# Fitting a Nanobody to a Helical Face of a Phage Tail Protein

How does a small binder hold a surface that is greasy in one place and charged in the next? The site on this target is mostly helical, with one short loop at its edge. Small nonpolar side chains sit beside an aromatic ring, and both acids and arginines are within reach. A binder has to fill the nonpolar ground without stranding polar groups or setting like charges against each other.

The target is a phage tail protein from an unclassified Methylobacterium. All structures and outcomes here are computed from modeled interfaces, and nothing has been measured.

Target sequence: MLNLSPAPTEPTWIDLMEGVRLQIRPRSIVHILVSREAAGKAYIEERDAGLLDEASDLRATTAMVIRYARAVIADWSGIGDTNGDPAPVTPENVDALMARWDAYERFDQLVFTPALNANAGQSVDAAA

Starting nanobody sequence: EVQLVESGGGLVQAGGSLRLSCVASGIIIEDSLLAWYRQPPGNERDWVATILGDKTAYADSVKGRFTVSRDNAKNTLYLQMNSLEPEDTATYYCWDLFTRIWGQGTLVTVSS

In silico complex, binder last:
């Protein structure tokens, strides 16, 4: 049975890891679609460069998760630049966060995978 | 609900051929990034082939012997396997990258 629910409208805070919190925008179909586009583009670029190999699907999946992070992270706390000052949320700084396997894995588990599995209108619970 | 259902596995003599099918529901395979993987007995899953649109890629071990294709009208992914060798013995899975859903697998056994 398909149950219709109102779309979520407000960002939520989650605990990514000790001392690090992310503010996540409400789930949107557009966020999922742009993430899929990034995966397809990553795969095609590797094919066109003659670089496809047994890991290409994983790199495309990784591109998908990182693009989703860029789309849905609105704010964060506990993340500093090289001087220890608060780092702003920018595409470059999101990429740098996601370059850490622990951050990537936690984001995938807490945010991205639930977004793929969510029925319409289902919200992601904030980790308290 | 997204489902991928493989079929077409079985026992075949070395040098023989099989065609595997993966019927998809809940997605439109024409626009998806789809792959075949295989898991030999007692081993990890290995990548076999990927298709996105008209673009394909193959593992070195299967190039020239295996062909991935799809029938958009039947929403079905295929793997044509020719010149089969005993080392091709594995459970074969289809996988959709965009939803990250796996099929249940179909067993291929190649006897010498």
């Amino acid at each position: 049975m398909l149950n219709l629910s109102p779309a979520p409208t407000e960002p939520t805070w989650i605990d990514l890891m000790e001392g690090v919190r992310l503010q996540i925008r409400p789930r949107s179909i557009v966020h999922i679609l742009v993430s899929r586009e990034a995966a397809g583009k990553a795969y095609i670029e590797e094919r066109d460069a003659g670089l496809l190999d047994e890991a290409s699907d994983l790199r495309a999946t990784t591109a998908m998760v990182i693009r989703y992070a860029r789309a849905v992270i609105a704010d964060w706390s506990g993340i500093g630049d090289t001087n220890g000052d608060p780092a702003p949320v920018t595409p470059e700084n999101v990429d740098a966060l996601m370059a850490r396997w622990d951050a990537y894995e936690r984001f995938d588990q807490l945010v991205f995978t639930p977004a793929l599995n969510a029925n319409a209108g289902q919200s992601v619970d904030a980790a308290a | 609900e997204v489902q991928l259902v493989e079929s077409g596995g079985g026992l075949v003599q070395a040098g023989g051929s099989l065609r595997l099918s993966c019927v998809a529901s809940g997605i439109i395979i024409e626009d998806s990034l789809l792959a075949w993987y295989r898991q030999p007995p007692g081993n990890e899953r290995d990548w076999v082939a990927t298709i996105l649109g008209d673009k394909t890629a193959y593992a070195d071990s299967v190039k020239g012997r295996f062909t991935v294709s799809r029938d958009n009208a039947k929403n079905t992914l295929y793997l044509q396997m020719n010149s089969l060798e005993p080392e091709d013995t594995a459970t074969y899975y289809c996988w959709d990258l965009f939803t990250r859903i796996w099929g249940q697998g179909t067993l291929v056994t190649v006897s010498s």

Binder residues are numbered sequentially along the chain shown, not by an antibody scheme. In the starting model, the binder's L33, T50 and L52 gather around the target's Y43, while Y37, W47 and T50 hydrogen-bond to the target's D57. In CDR3, F98 covers the target's R36 and A39, and R100 forms a salt bridge with the target's D108. This starting design is the first running best.

## F98W

Problem: F98 lies in CDR3. Tryptophan keeps the aromatic character but is larger. Does the site accept the bigger ring system?

Solution: The substitution is predicted to bind worse, so the starting design remains the running best. F98 packs against the target's R36 and A39, whereas W98 is not placed reliably by the model, leaving no new contacts to read. A plausible reason is that the larger side chain does not fit the space phenylalanine fills.

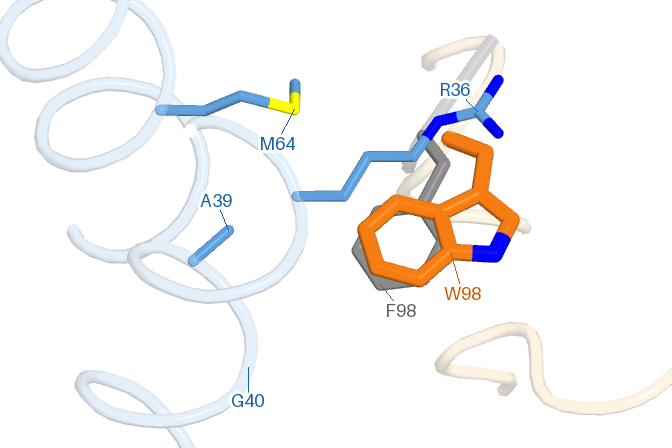
F98W, with the old side chain in gray, the new one in orange and the target's R36, A39, G40 and M64 in blue. Dashes in these pictures mark polar contacts in a single prediction; the text counts only contacts that most of the models share.

## F98K

Problem: At the same CDR3 position, lysine replaces the ring with a flexible chain that ends in a positive charge. Can it do the ring's work?

Solution: F98K is predicted to destabilize the complex by a large margin, and it is not carried forward. The phenylalanine's packing on R36 and A39 has no trustworthy replacement in the model. Lysine's charge is probably a poor match here, since the target's R36 is also positive.

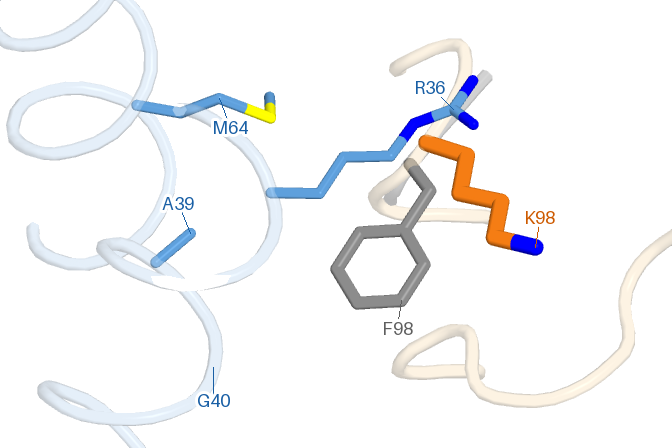
F98K, shown with the target's R36, A39, G40 and M64.

## T50I

Problem: T50 sits in CDR2 and carries both a methyl and a hydroxyl group. Isoleucine is larger and purely nonpolar. Which matters more here, extra grease or the hydroxyl?

Solution: The variant is predicted to bind far more weakly, and the starting design stays in place. T50 packs on the target's Y43 and D57 and hydrogen-bonds to D57, while I50 has no dependable modeled position. Isoleucine cannot make that side-chain hydrogen bond, which may account for much of the loss.

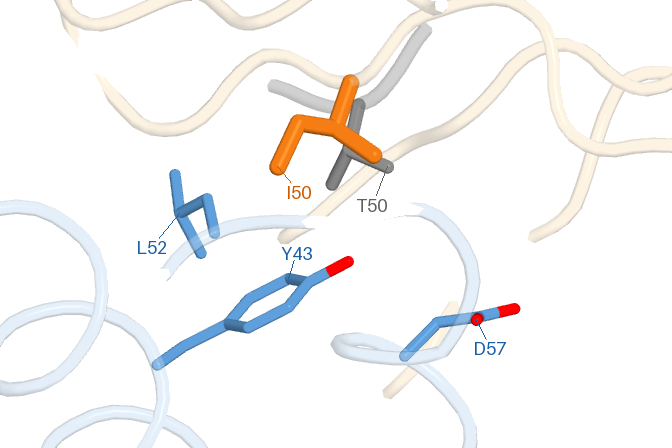
T50I, shown with the target's Y43, L52 and D57.

## T56S

Problem: T56 is also in CDR2. Serine keeps the hydroxyl and drops a methyl group. Is that methyl missed?

Solution: This substitution is predicted to be harmless, with binding about level, and the running best does not change. T56 only grazes the target's Y43 and L52, and S56 makes no lasting contact at all. Elsewhere, the binder's L97 loses its packing on the target's A60. With so little contact at stake, a small trim would be expected to matter little.

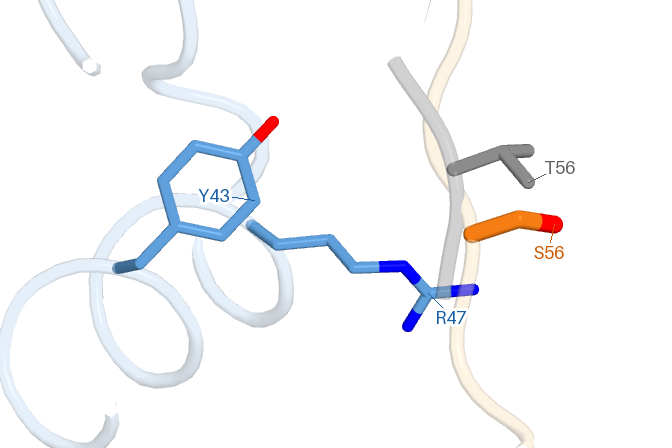
T56S, shown with the target's Y43 and R47.

## F98V

Problem: Back in CDR3, valine keeps position 98 nonpolar but is much smaller than phenylalanine and has no ring. Is being nonpolar enough?

Solution: F98V is predicted to be very harmful, and the starting design is kept. The contacts with the target's R36 and A39 are again replaced by a side chain the model cannot place with confidence. Valine is probably too small to cover the same ground.

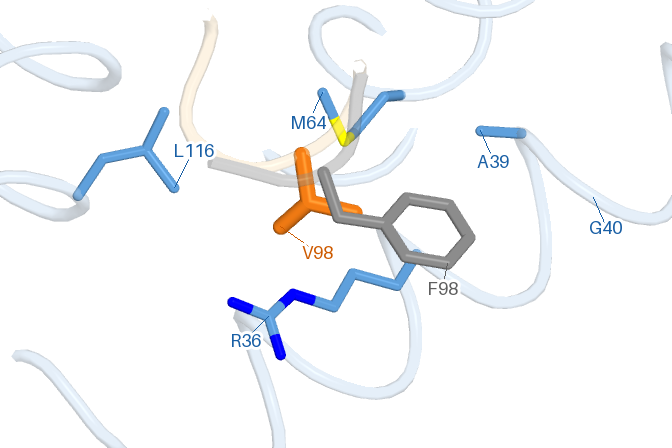
F98V laid onto the earlier design's pose, shown with the target's R36, A39, G40, M64 and L116.

## L52Y and G53E

Problem: Two neighbors in CDR2 change together. L52 becomes tyrosine, an aromatic residue with a hydroxyl, and G53 becomes glutamate, which adds a negatively charged side chain. What does the pair do?

Solution: Together they are predicted to bind better, and this double variant becomes the running best. Y52 packs on the target's G40, Y43 and I44, the same three residues L52 touched. E53 just grazes I44, where G53 had no stable contact. The broader aromatic surface may help, but the two substitutions were not separated, so neither can claim the gain.

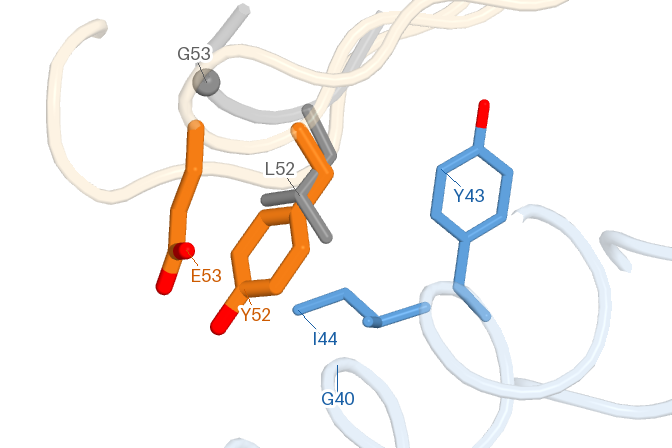
L52Y and G53E, shown with the target's G40, Y43 and I44.

## A57G

Problem: A57 lies near the end of CDR2. Glycine removes its methyl group, giving up a little surface and gaining backbone freedom. Is that a good exchange?

Solution: The substitution is predicted to boost binding, and G57 joins the running best. A57 packs on the target's L52. G57 gives that up, but its backbone hydrogen-bonds to the target's Y43. Without a side chain, the backbone may simply come closer to the target.

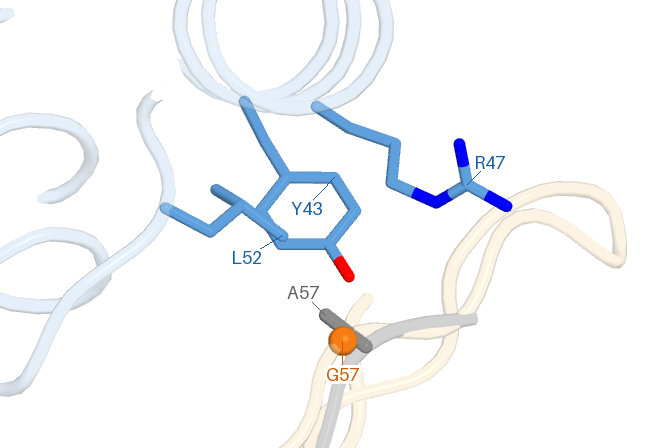
A57G, shown with the target's Y43, R47 and L52.

## Y52W

Problem: Position 52 now holds tyrosine. Tryptophan is also aromatic, but bulkier and without the hydroxyl. Is a larger ring system an improvement here?

Solution: Y52W is predicted to diminish binding severely, so Y52 stays. Oddly, W52 packs on the same target residues, G40, Y43 and I44. The losses are nearby: the binder's K55 gives up a salt bridge with the target's D48, and T56 gives up a backbone hydrogen bond to the target's R47. The extra bulk may disturb the rest of the loop.

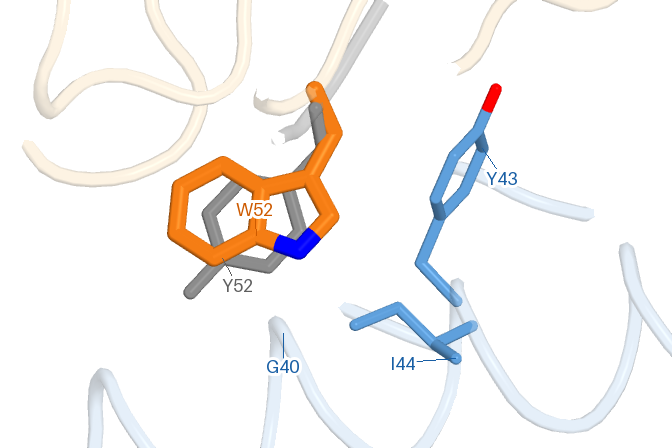
Y52W, shown with the target's G40, Y43 and I44.

## T50V

Problem: Valine is close to threonine in size and shape, with a methyl in place of the hydroxyl. How much does that one polar group count for at position 50?

Solution: A great deal, it seems: T50V is predicted to bind far worse, and T50 is retained. V50 still packs on the target's Y43, but the hydrogen bond to D57 and the backbone hydrogen bond to Y43 both disappear. The binder's Y37 gains packing on D57, which evidently does not make up for it. As the sizes are so similar, the missing hydroxyl is the likeliest cause.

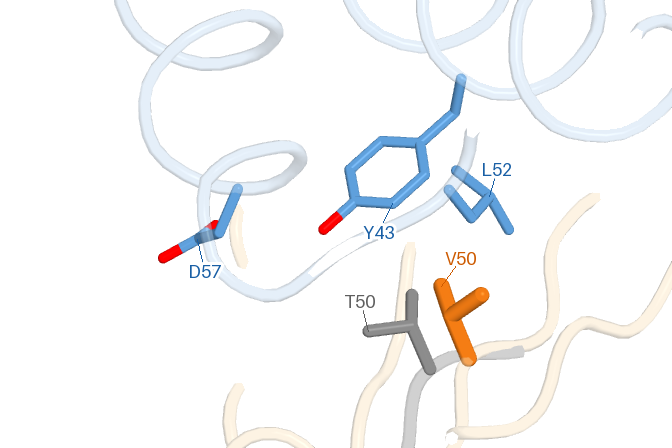
T50V, shown with the target's Y43, L52 and D57.

## A35L and L97F

Problem: A35 in CDR1 becomes leucine, and L97 in CDR3 becomes phenylalanine. Both side chains grow. Is there room?

Solution: The pair is predicted to destabilize the complex strongly, and neither substitution is kept. A35 only skims the target's D57, while L97 packs on D57 and M64. Neither new side chain is modeled with confidence. Added bulk may be the trouble, though the pair cannot show which residue is to blame.

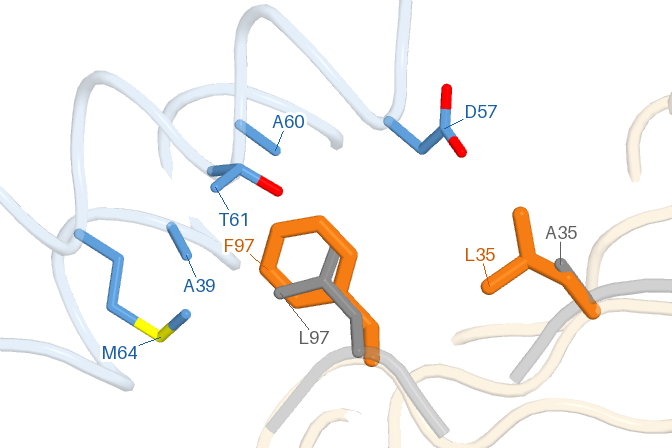
L97F and A35L, shown with the target's A39, D57, A60, T61 and M64.

## L33Y

Problem: L33, in CDR1, is purely nonpolar. Tyrosine brings a ring and a hydroxyl. Can this position use both?

Solution: L33Y is predicted to bind more tightly, and Y33 enters the running best. L33 packs on the target's Y43 alone. Y33 keeps that contact, adds packing on D57 and A60, and hydrogen-bonds to D57. There are costs: the binder's K55 now sits near the like-charged R47 of the target, and L97 no longer packs on D57. A side chain that is both aromatic and polar seems to suit this mixed spot.

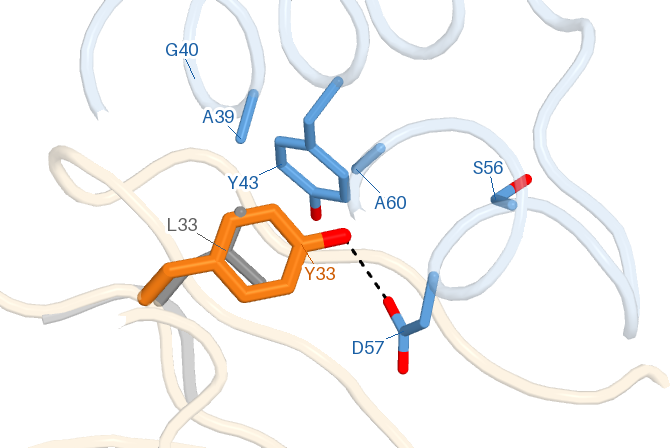
L33Y, shown with the target's A39, G40, Y43, S56, D57 and A60.

## Y33I

Problem: Isoleucine takes position 33 back to a nonpolar, ringless side chain, branched differently from the original leucine. How does it compare with tyrosine?

Solution: Y33I is predicted to be harmful, and by a wide margin, so Y33 remains. The tyrosine's packing on Y43, D57 and A60 and its hydrogen bond to D57 give way to packing on the target's A39 alone. The binder's T50 and L97 pick up packing on D57, but K55 loses its backbone hydrogen bond to Y43. Isoleucine offers neither ring nor hydroxyl, which fits the loss.

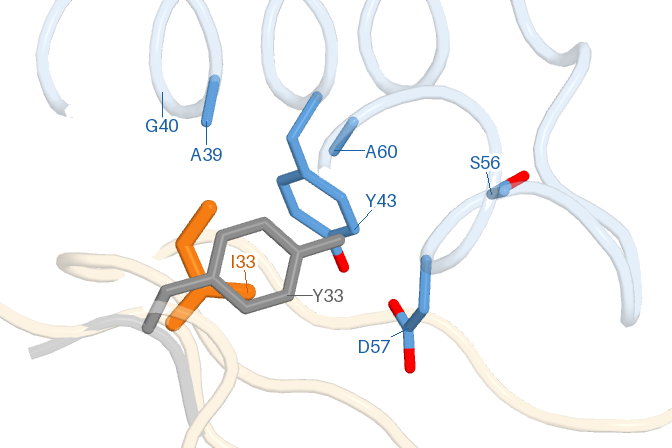
Y33I, shown with the target's A39, G40, Y43, S56, D57 and A60.

## T99Y

Problem: T99 is in CDR3, between F98 and R100. Tyrosine is far larger and aromatic. Does the added surface find a use?

Solution: T99Y is predicted to be neutral, leaving binding about the same, and T99 is kept. T99 lightly touches the target's R36 and L116, and Y99 lightly touches R36 only. The binder's L97 gains packing on T61. The new ring probably finds little of the target to cover.

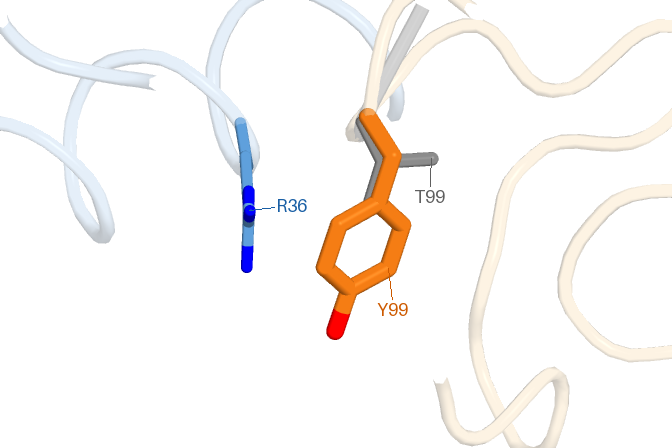
T99Y, shown with the target's R36.

## T50L

Problem: Leucine at position 50 is nonpolar like valine, but longer. Could extra reach make up for the absent hydroxyl?

Solution: It does not appear to: T50L is predicted to diminish binding greatly, and T50 stays. L50 keeps its packing on the target's Y43 but loses the hydrogen bond to D57 and the backbone hydrogen bond to Y43. The binder's K55 gains packing on I44, while Y33 loses its packing on D57. A nonpolar side chain probably serves poorly beside the acid at D57.

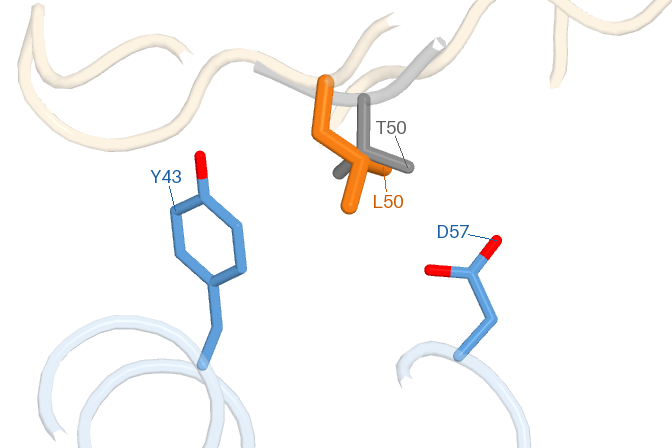
T50L, shown with the target's Y43 and D57.

## L97Y

Problem: L97 sits in CDR3. Tyrosine would bring a ring and a hydroxyl to a nonpolar position. Is the polarity welcome?

Solution: L97Y is predicted to bind more weakly, and L97 is retained. The leucine packs on the target's A60 and M64. Y97 instead packs on D57 and T61 and hydrogen-bonds to D57. Meanwhile the binder's W47 gains a hydrogen bond to D57 as Y37 loses one, and T50 loses its backbone hydrogen bond to Y43. The new bond may matter less than the lost nonpolar packing, since other binder residues already serve D57.

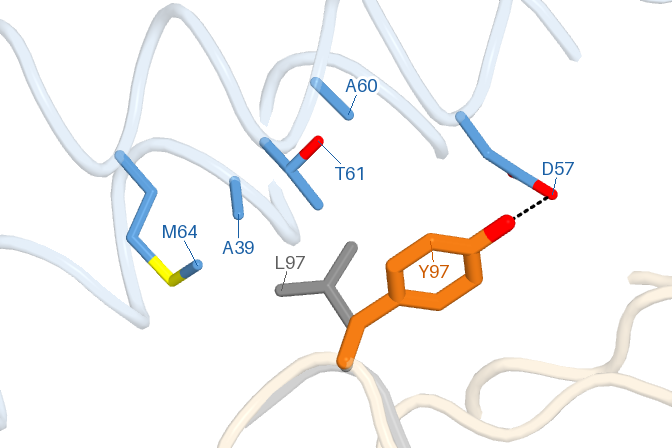
L97Y, shown with the target's A39, D57, A60, T61 and M64.

## K55T

Problem: K55, in CDR2, is long and positively charged. Threonine is short, neutral and still polar. What becomes of the loop without the charge?

Solution: K55T is predicted to be neutral, with no clear change in binding, and K55 stays. K55 packs on the target's R47 despite the like charges, and its backbone hydrogen-bonds to Y43. T55 packs on both residues, hydrogen-bonds to R47 and removes the charge clash. In exchange, T50 and T56 lose backbone hydrogen bonds to Y43 and R47, and Y52 loses its packing on Y43. Gains and losses may roughly cancel.

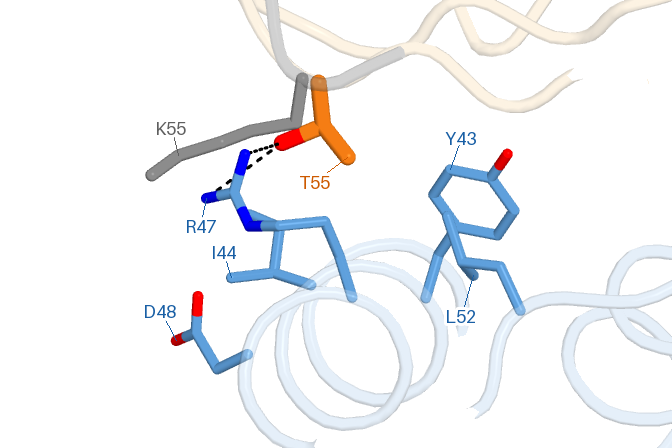
K55T, shown with the target's Y43, I44, R47, D48 and L52.

## The Final Design

The overall best is the design carrying L33Y, L52Y, G53E and A57G, predicted to bind far better than the starting nanobody.

Final nanobody sequence: EVQLVESGGGLVQAGGSLRLSCVASGIIIEDSYLAWYRQPPGNERDWVATIYEDKTGYADSVKGRFTVSRDNAKNTLYLQMNSLEPEDTATYYCWDLFTRIWGQGTLVTVSS

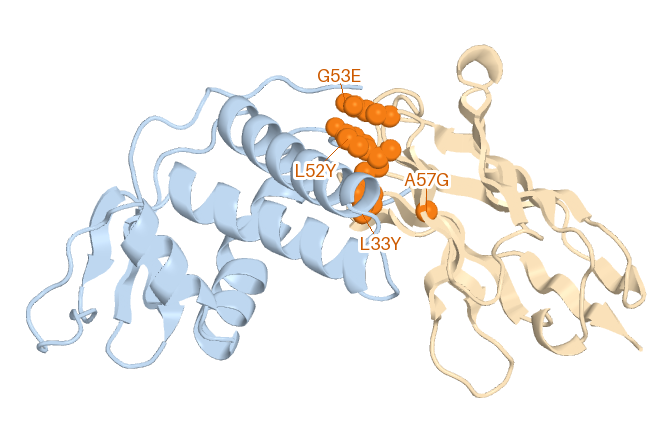
The whole final complex, with the target in pale blue, the binder in pale orange and the side chains that differ from the start as orange spheres.

## What This Target Wants from a Binder

The predictions favor a binder that meets the target's Y43 and D57 with side chains that offer both a polar group and a good fit. At position 33, tyrosine is favored over leucine, and isoleucine is predicted to do badly. At position 50, the predictions favor keeping threonine: isoleucine, valine and leucine all lack its hydroxyl, and all are predicted to be much worse.

Position 52 appears to suit tyrosine, and tryptophan there is strongly disfavored. Tyrosine's advantage over leucine is less certain, because it arrived together with G53E. At position 57, glycine is favored over alanine, alongside a backbone hydrogen bond to Y43.

In CDR3, the predictions favor phenylalanine at 98, since the larger, smaller and charged replacements tried there are all predicted to be worse. Leucine at 97 is preferred to tyrosine beside the target's A60 and M64; phenylalanine there was tried only together with A35L, so its own effect is unknown. R100 pairs with the target's D108 and looks worth keeping, though it was never varied.

Positions 55, 56 and 99 are predicted to tolerate the single changes tried, so they may offer some freedom. What the predictions advise against is a nonpolar side chain at 50, a positive charge at 98, and tryptophan at 52 or 98, where a larger ring system is predicted to weaken binding.